Reshaping a nanobody against a toxin-antitoxin repressor

The target was the cytotoxic translational repressor of a toxin-antitoxin stability system, or possibly one domain of it.

Target sequence: MNKINWTSKATKQARKLDRPVRVAIVDAVEQLAEMPDCQNVKALTNHLYGYRLRVGNYRVLFDWDGSIKIVEIQEVRKRDERTY

Starting nanobody, with positions numbered sequentially along the chain: EVQLVESGGGLVQPGGSLRLSCVGSGRFFDDSILGWYRQAPGQEPEFLARITTYGIKKYADSVKGRFTISRDLAKSTVYLQMDYLKPEDTAVYYCNARSTDTDEEAWGQGTQVTVSS

A model of the two together, with the target as the first chain:
Amino acid sequence: MNKINWTSKATKQARKLDRPVRVAIVDAVEQLAEMPDCQNVKALTNHLYGYRLRVGNYRVLFDWDGSIKIVEIQEVRKRDERTY
Amino acid sequence: EVQLVESGGGLVQPGGSLRLSCVGSGRFFDDSILGWYRQAPGQEPEFLARITTYGIKKYADSVKGRFTISRDLAKSTVYLQMDYLKPEDTAVYYCNARSTDTDEEAWGQGTQVTVSS
């Protein structure tokens, strides 16, 4: 199982969310311990971060390395309606 | 203000190895995604490798298996070990740091690597 580490940036972004949204995101992020066997995950190409986890109208941008078994949560952002 | 200084470039024969170092100043370094890029004359800068704040590494396909990024946070230093060097690896190599908190970005001055017999 992967260890879930939150960057300072991602933590600050999550703290600004309403509690129900924040709880849903934290719960969804905990499932990334099972990477690569995860739902709602897409690998990103030509991007600073490796992956995106979709949680409702939010996206969790993260990196994962199976060799060291770490998930690193980089950002929590609301989905841009114009690009989806 | 953060500054990055590369060293370790030089002339090396094909098949040889070099280790580049990049020393940073300030706390900015500890909370940054650290990376290496290169640029040959007349070319766009090429991403080579990065290491995240928790140590996740990514490599460009062109260097995967030959180059290794690492860091020593106590010395505020990021390294690029380059093995099995080829003439097409000839370029100026730059280190980069991008703060995960402020998105502030810093670049080094560059160090020349020349691979020639």
């Amino acid at each position: 199982m992967n260890k879930i580490n939150w960057t300072s940036k991602a933590t600050k972004q999550a703290r600004k969310l309403d509690r129900p949204v924040r709880v849903a995101i934290v719960d969804a992020v905990e499932q990334l311990a099972e990477m690569p066997d995860c739902q709602n995950v897409k690998a990103l190409t030509n991007h600073l971060y490796g992956y995106r986890l979709r949680v409702g109208n939010y996206r969790v941008l993260f990196d994962w390395d199976g060799s060291i078994k770490i998930v690193e949560i980089q950002e929590v952002r609301k989905r841009d309606e114009r690009t989806y | 203000e953060v500054q990055l200084v590369e060293s370790g470039g030089g002339l090396v024969q094909p098949g040889g190895s070099l280790r580049l170092s990049c020393v940073g100043s300030g706390r900015f370094f500890d909370d940054s995604i650290l990376g290496w890029y290169r640029q040959a004359p007349g070319q766009e800068p090429e991403f080579l490798a990065r290491i995240t704040t928790y140590g996740i590494k990514k490599y460009a396909d062109s260097v995967k298996g030959r180059f290794t990024i690492s860091r020593d946070l106590a010395k505020s230093t990021v390294y690029l070990q380059m093995d099995y060097l080829k003439p097409e690896d000839t370029a100026v190599y730059y280190c980069n740091a991008r703060s995960t908190d402020t998105d502030e970005e810093a670049w080094g001055q560059g160090t020349q690597v020349t691979v020639s017999s």

All structures and binding effects here were model predictions, and experiments might tell a different story.

The first candidate made two replacements in the starting nanobody, T53Y in CDR2 and R98V in CDR3, and predicted affinity fell. One added an aromatic ring and the other removed a positive charge. Neither the start nor the candidate could be placed reliably on the target, so there were no contacts to explain the difference. The start remained the reference, the design to beat.

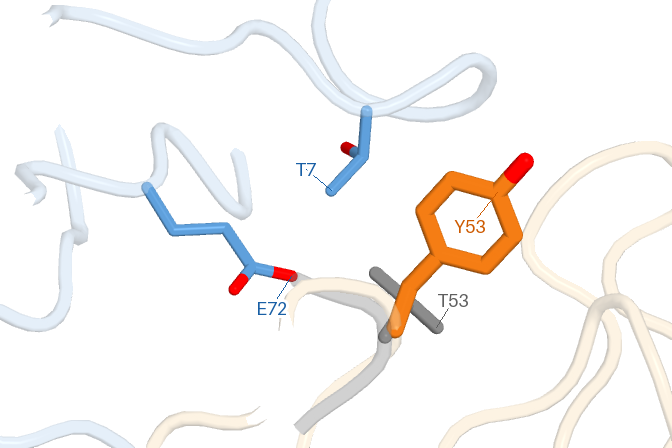
The binder's T53Y beside target T7 and E72, with the old side chain in gray, the new one in orange and target residues in blue. In every panel, a dashed line is a polar contact in that particular model; only those that persist from model to model count as bonds in the text.

Next came T52K, G55H and K58T, all in CDR2, and this candidate underperformed in silico. It moved a positive charge along the loop and put a ring where a flexible glycine had been. Its position on the target was still uncertain, and none of the three could be singled out.

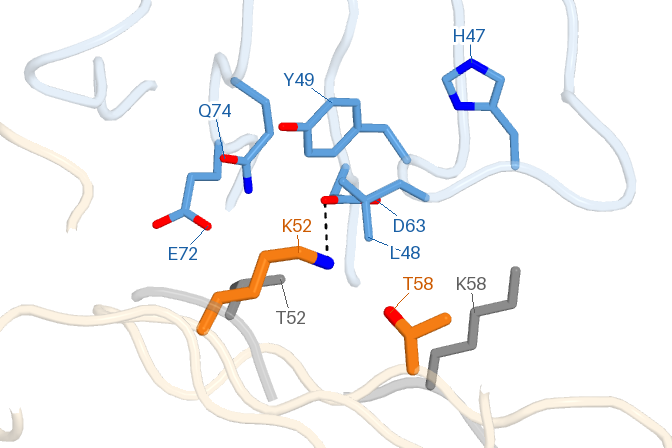
T52K and K58T, with target H47, L48, Y49, D63, E72 and Q74.

R98E, alone in CDR3, was predicted to weaken binding. This reversed the charge at one position, but with no dependable picture of the complex before or after, the cause stayed unknown.

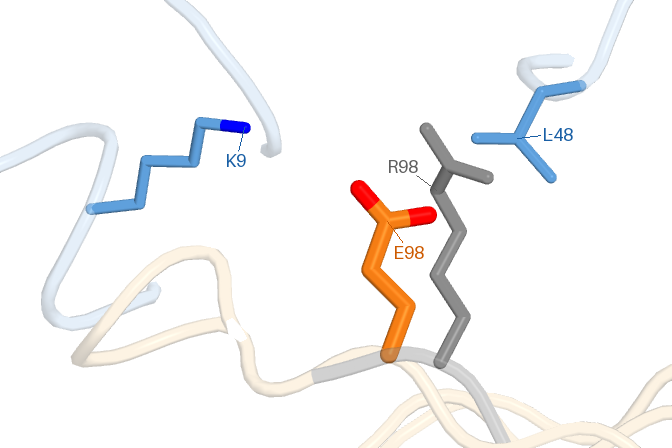
R98E near target K9 and L48.

Pairing D31H in CDR1 with K58R in CDR2 gave a predicted gain. Now the nanobody settled into a defined position. Its R58 hydrogen-bonded to the backbone of H47 and Y49 in a target loop, while its H31 made no lasting contact. Arginine offers several hydrogen-bond donors on one flat group, which suits exposed backbone carbonyls. That made R58 the more obvious explanation, although the two replacements were never separated. Both were carried forward in the new reference.

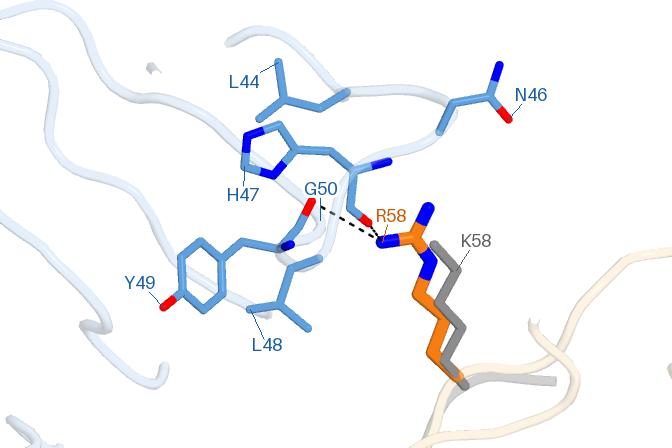
K58R alongside target L44, N46, H47, L48, Y49 and G50.

With T100I, D101R and D103P in CDR3, predicted affinity fell sharply. In the reference, this stretch held a target helix. The binder's T100 made a backbone-to-backbone hydrogen bond with target K9, its D101 hydrogen-bonded to S8 and, through its backbone, to K12, and its D103 formed a salt bridge with K9. The candidate had no reliable placement. Removing two acids and adding an arginine beside two target lysines was plausibly unfavorable, and proline may also have distorted the loop.

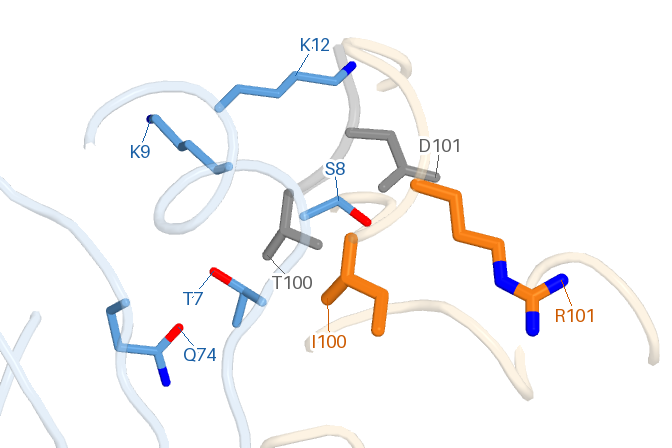
T100I and D101R, with target T7, S8, K9, K12 and Q74.

The single CDR2 replacement I56L brought a large predicted loss. The binder's I56 had nestled against D63, W64, D65 and I70 on the target's strands, and with leucine the model could no longer settle on a complex. These two side chains have the same atoms and differ only in where they branch. I would infer that this site depended on shape, and that being hydrophobic was not enough.

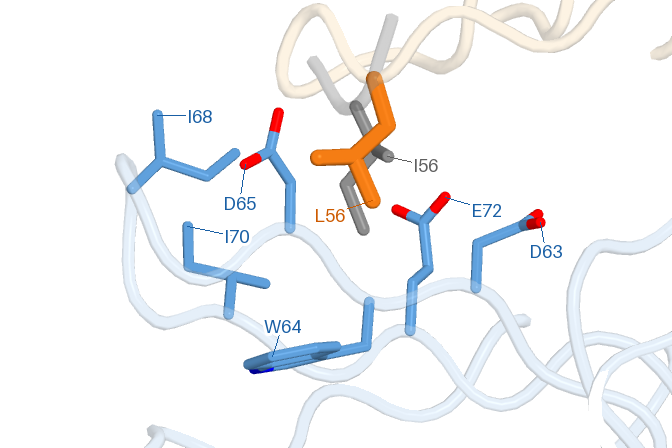
I56L among target D63, W64, D65, I68, I70 and E72.

A candidate with T53R in CDR2 and R98Y and T100S in CDR3 had lower predicted affinity. Beforehand, the backbones of the binder's T53 and T100 had hydrogen-bonded to target E72 and K9 respectively, and its R98 had only grazed L48. Afterward the placement was uncertain. Backbone bonds can in principle survive a change of side chain, so the old contacts did not reveal which replacement was responsible.

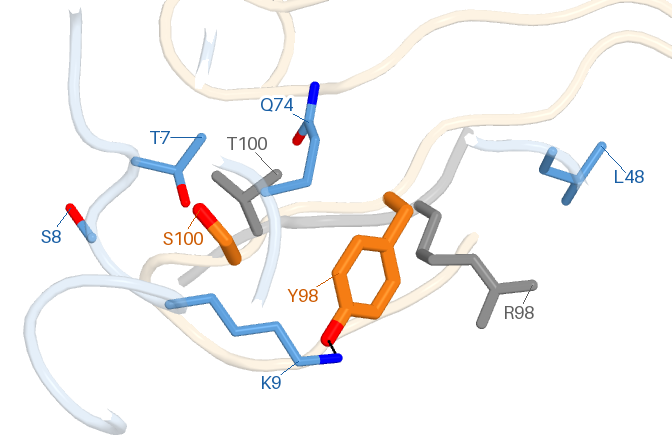
T100S and R98Y, with target T7, S8, K9, L48 and Q74.

I56V in CDR2, together with D101E in CDR3, was predicted to weaken binding greatly. Valine shortened the side chain that had rested against target D63, W64, D65 and I70, and glutamate lengthened the one that had hydrogen-bonded to target S8. No trustworthy complex emerged. Either could have mattered, but the result agreed with the idea that position 56 needed the full shape of isoleucine.

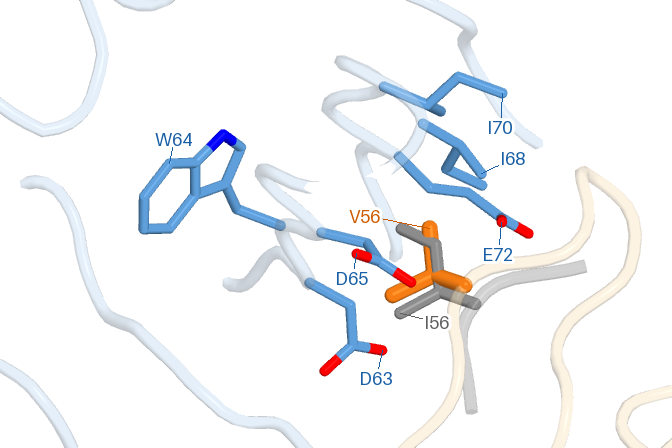
I56V among target D63, W64, D65, I68, I70 and E72.

Combining T53Y in CDR2 with D101T in CDR3 left predicted affinity about the same. The binder's Y53 kept the backbone hydrogen bond to target E72. Its T101 merely brushed S8, without the bonds to S8 and K12 that aspartate had made. So a ring could be accommodated at 53, and the acid at 101 seemed dispensable here, unless the two effects cancelled. The reference was unchanged.

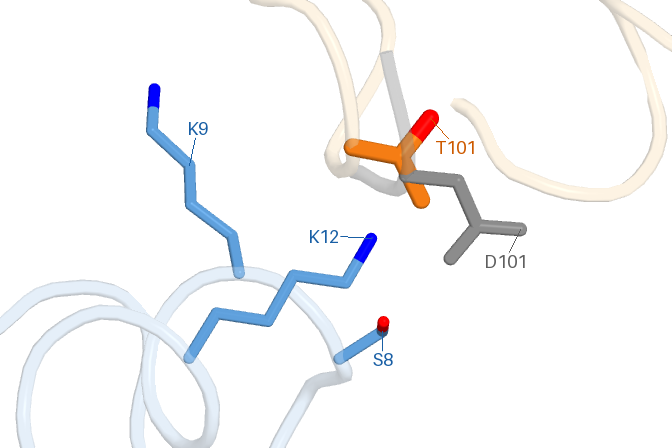
D101T beside target S8, K9 and K12.

For Y54F in CDR2 plus T100V in CDR3, predicted affinity was much lower. The binder's Y54 had lain against target N5 and E72, hydrogen-bonding to the backbone of W6 and through its own backbone to E72. Its T100 had been paired with the backbone of target K9. Each replacement took away a hydroxyl while roughly preserving size, and the complex became uncertain. One or both of those polar groups probably mattered.

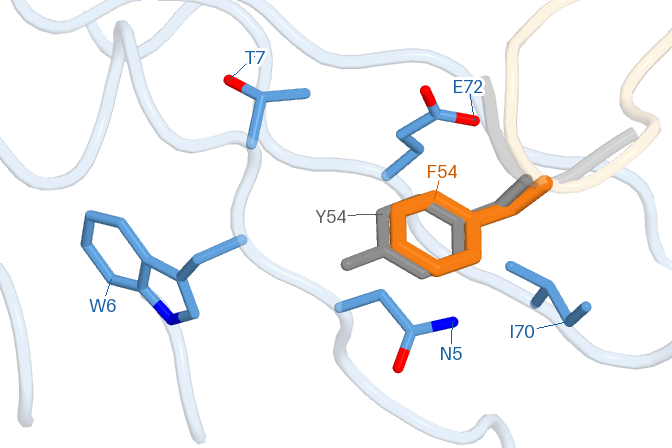
Y54F, with target N5, W6, T7, I70 and E72.

D103T, alone in CDR3, underperformed the reference in silico. Aspartate had formed a salt bridge with target K9, which neutral threonine cannot do, and the candidate could not be positioned with confidence. The charge pair appeared to help hold this version of the loop against the helix.

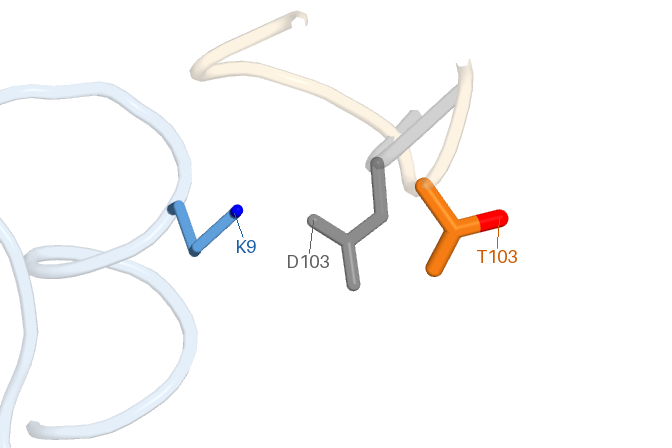
D103T near target K9.

With R50N and T53S in CDR2 and T100S in CDR3, predicted affinity rose sharply. The binder's R50 had leaned on target L48, hydrogen-bonded to its backbone and formed a salt bridge with D63, whereas N50 only skimmed L48. The binder's R58 also lost its bond to the Y49 backbone. But its S53 added a side-chain hydrogen bond to target E72 beside the backbone one, and its S100 fitted against T7 while keeping the bond to K9. Its S99 and T102 gained backbone hydrogen bonds to K9 as well.

All three new side chains were smaller, which may have let the loops seat more closely. No one of them could take the credit, and T100S had already appeared in a candidate with a predicted loss. All three went into the new reference.

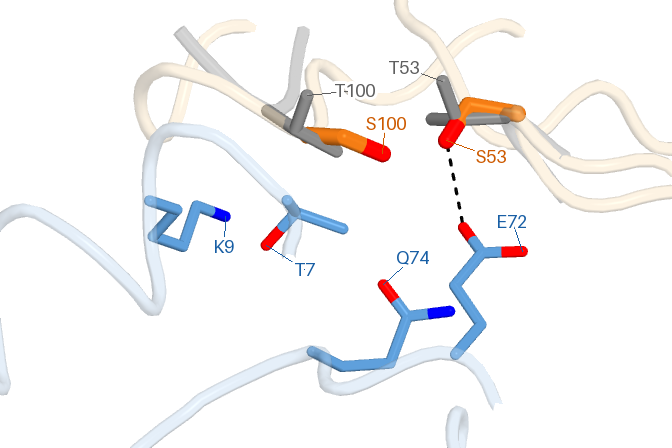
T100S and T53S, with target T7, K9, E72 and Q74.

S99Y in CDR3 was predicted to weaken binding. Serine had made a backbone hydrogen bond to target K9, while tyrosine found no consistent partner. The effect spread, since the binder's S100 came away from target T7 and its I33, in CDR1, came away from L48 and Y49. This suggested that a small residue at 99 supported the seating of both loops.

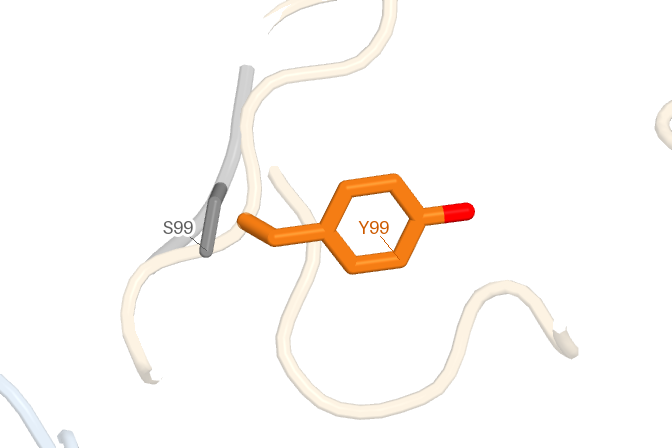
S99Y, with no target residue close enough to be drawn.

The CDR3 trio R98Y, S99D and S100T produced a large predicted loss. The binder's Y98 lay against target L48 as arginine had. Its D99, however, lost the bond to target K9, its T100 kept a backbone bond to K9 but no longer rested on T7, and its T102 let go of K9. Even an acid near this lysine found no partner, so the loop's shape may have counted for more than added negative charge.

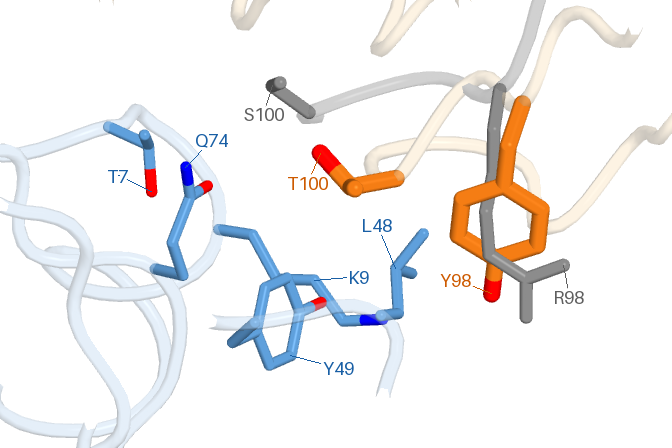
S100T and R98Y, with target T7, K9, L48, Y49 and Q74.

R98V, this time alone in CDR3, outperformed the reference in silico by a wide margin. Valine sat against target L48, as arginine had, and the binder's D103 lost its salt bridge with K9, so the contacts alone did not explain the gain. Plausibly a compact hydrophobic group suited the leucine better than a long, charged one. The same replacement had accompanied T53Y in a predicted loss on the starting design, so its benefit seemed to depend on the surrounding sequence. V98 was carried into the new reference.

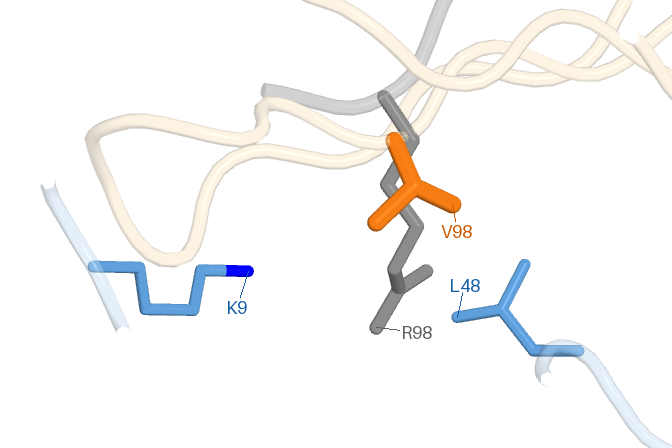
R98V near target K9 and L48.

After T52Y in CDR2, predicted affinity fell a long way. The binder's threonine had fitted against target D63 and E72 and hydrogen-bonded to E72. With tyrosine, no reliable complex was found. The ring was probably too large for that space, and would have carried its hydroxyl much farther out.

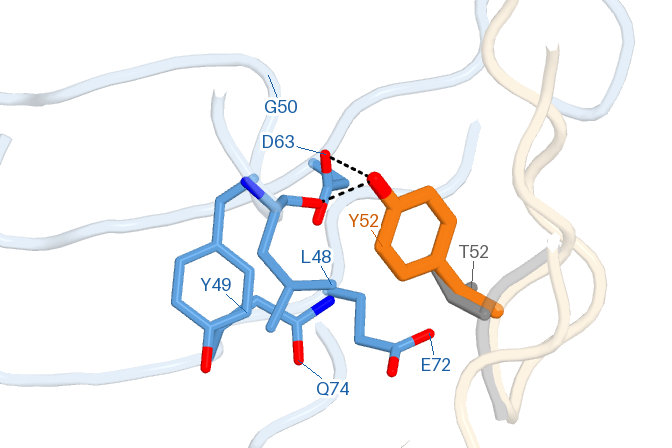
T52Y, with target L48, Y49, G50, D63, E72 and Q74.

A candidate with S53R and K57T in CDR2 and E105D in CDR3 had lower predicted affinity. The binder's R53 made only glancing contact with target E72, losing both of serine's hydrogen bonds despite its complementary charge. Position 57 touched target D65 lightly either way, and position 105 remained without a stable partner. The lost bonds were the likeliest cause, though S53R was not tested alone.

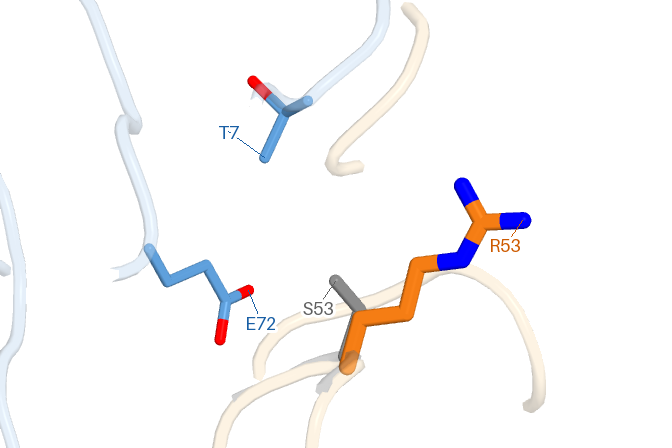
S53R beside target T7 and E72.

The best design overall was therefore the reference established by R98V, carrying D31H, R50N, T53S, K58R, R98V and T100S. Its predicted affinity was far higher than that of the start, and its interface was modelled with confidence.

Final sequence: EVQLVESGGGLVQPGGSLRLSCVGSGRFFDHSILGWYRQAPGQEPEFLANITSYGIKRYADSVKGRFTISRDLAKSTVYLQMDYLKPEDTAVYYCNAVSSDTDEEAWGQGTQVTVSS

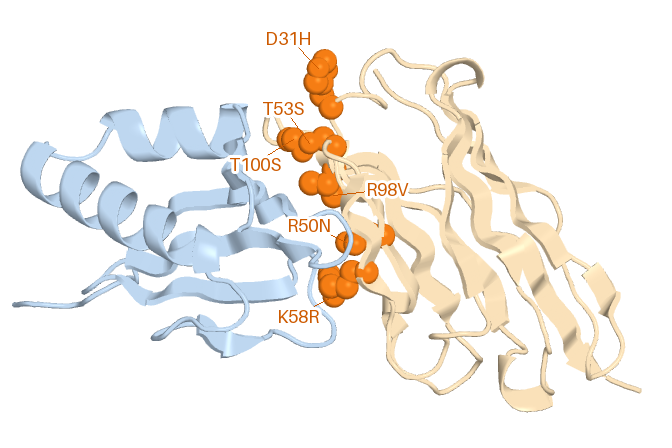
The whole final complex, with the target in pale blue, the binder in pale orange and side chains that differ from the start as orange spheres.

So what did the predictions favor against this target? Along its strands, they favored a closely fitted CDR2. Small hydroxyl side chains, the binder's T52 and S53, hydrogen-bonded to target E72, with its Y54 against N5 and E72 and its I56 against D63, W64, D65 and I70.

At the target loop around L48, they favored compact hydrophobic residues, the binder's I33 and V98, with polar groups addressing the backbone. In the final model, the binder's N50 hydrogen-bonded to target L48, and its R58 bonded to H47 and L48 and formed a salt bridge with D63. Its framework residue F47 rested against target N46.

At the target helix, they favored serines at binder positions 99 and 100, in a CDR3 whose backbone bonded to K9 and K12. D103 was worth keeping on the evidence of an earlier reference, although its salt bridge was absent at the end.

The predictions argued against a bulky ring at binder position 52 or 99, and against even a close substitute for I56. With less certainty, because other replacements came along, they disfavored arginine at 53, tyrosine at 98, hydrophobic residues at 100 and loss of the hydroxyl at 54. Overall, they favored side chains that fitted the available space and left the backbone hydrogen bonds intact.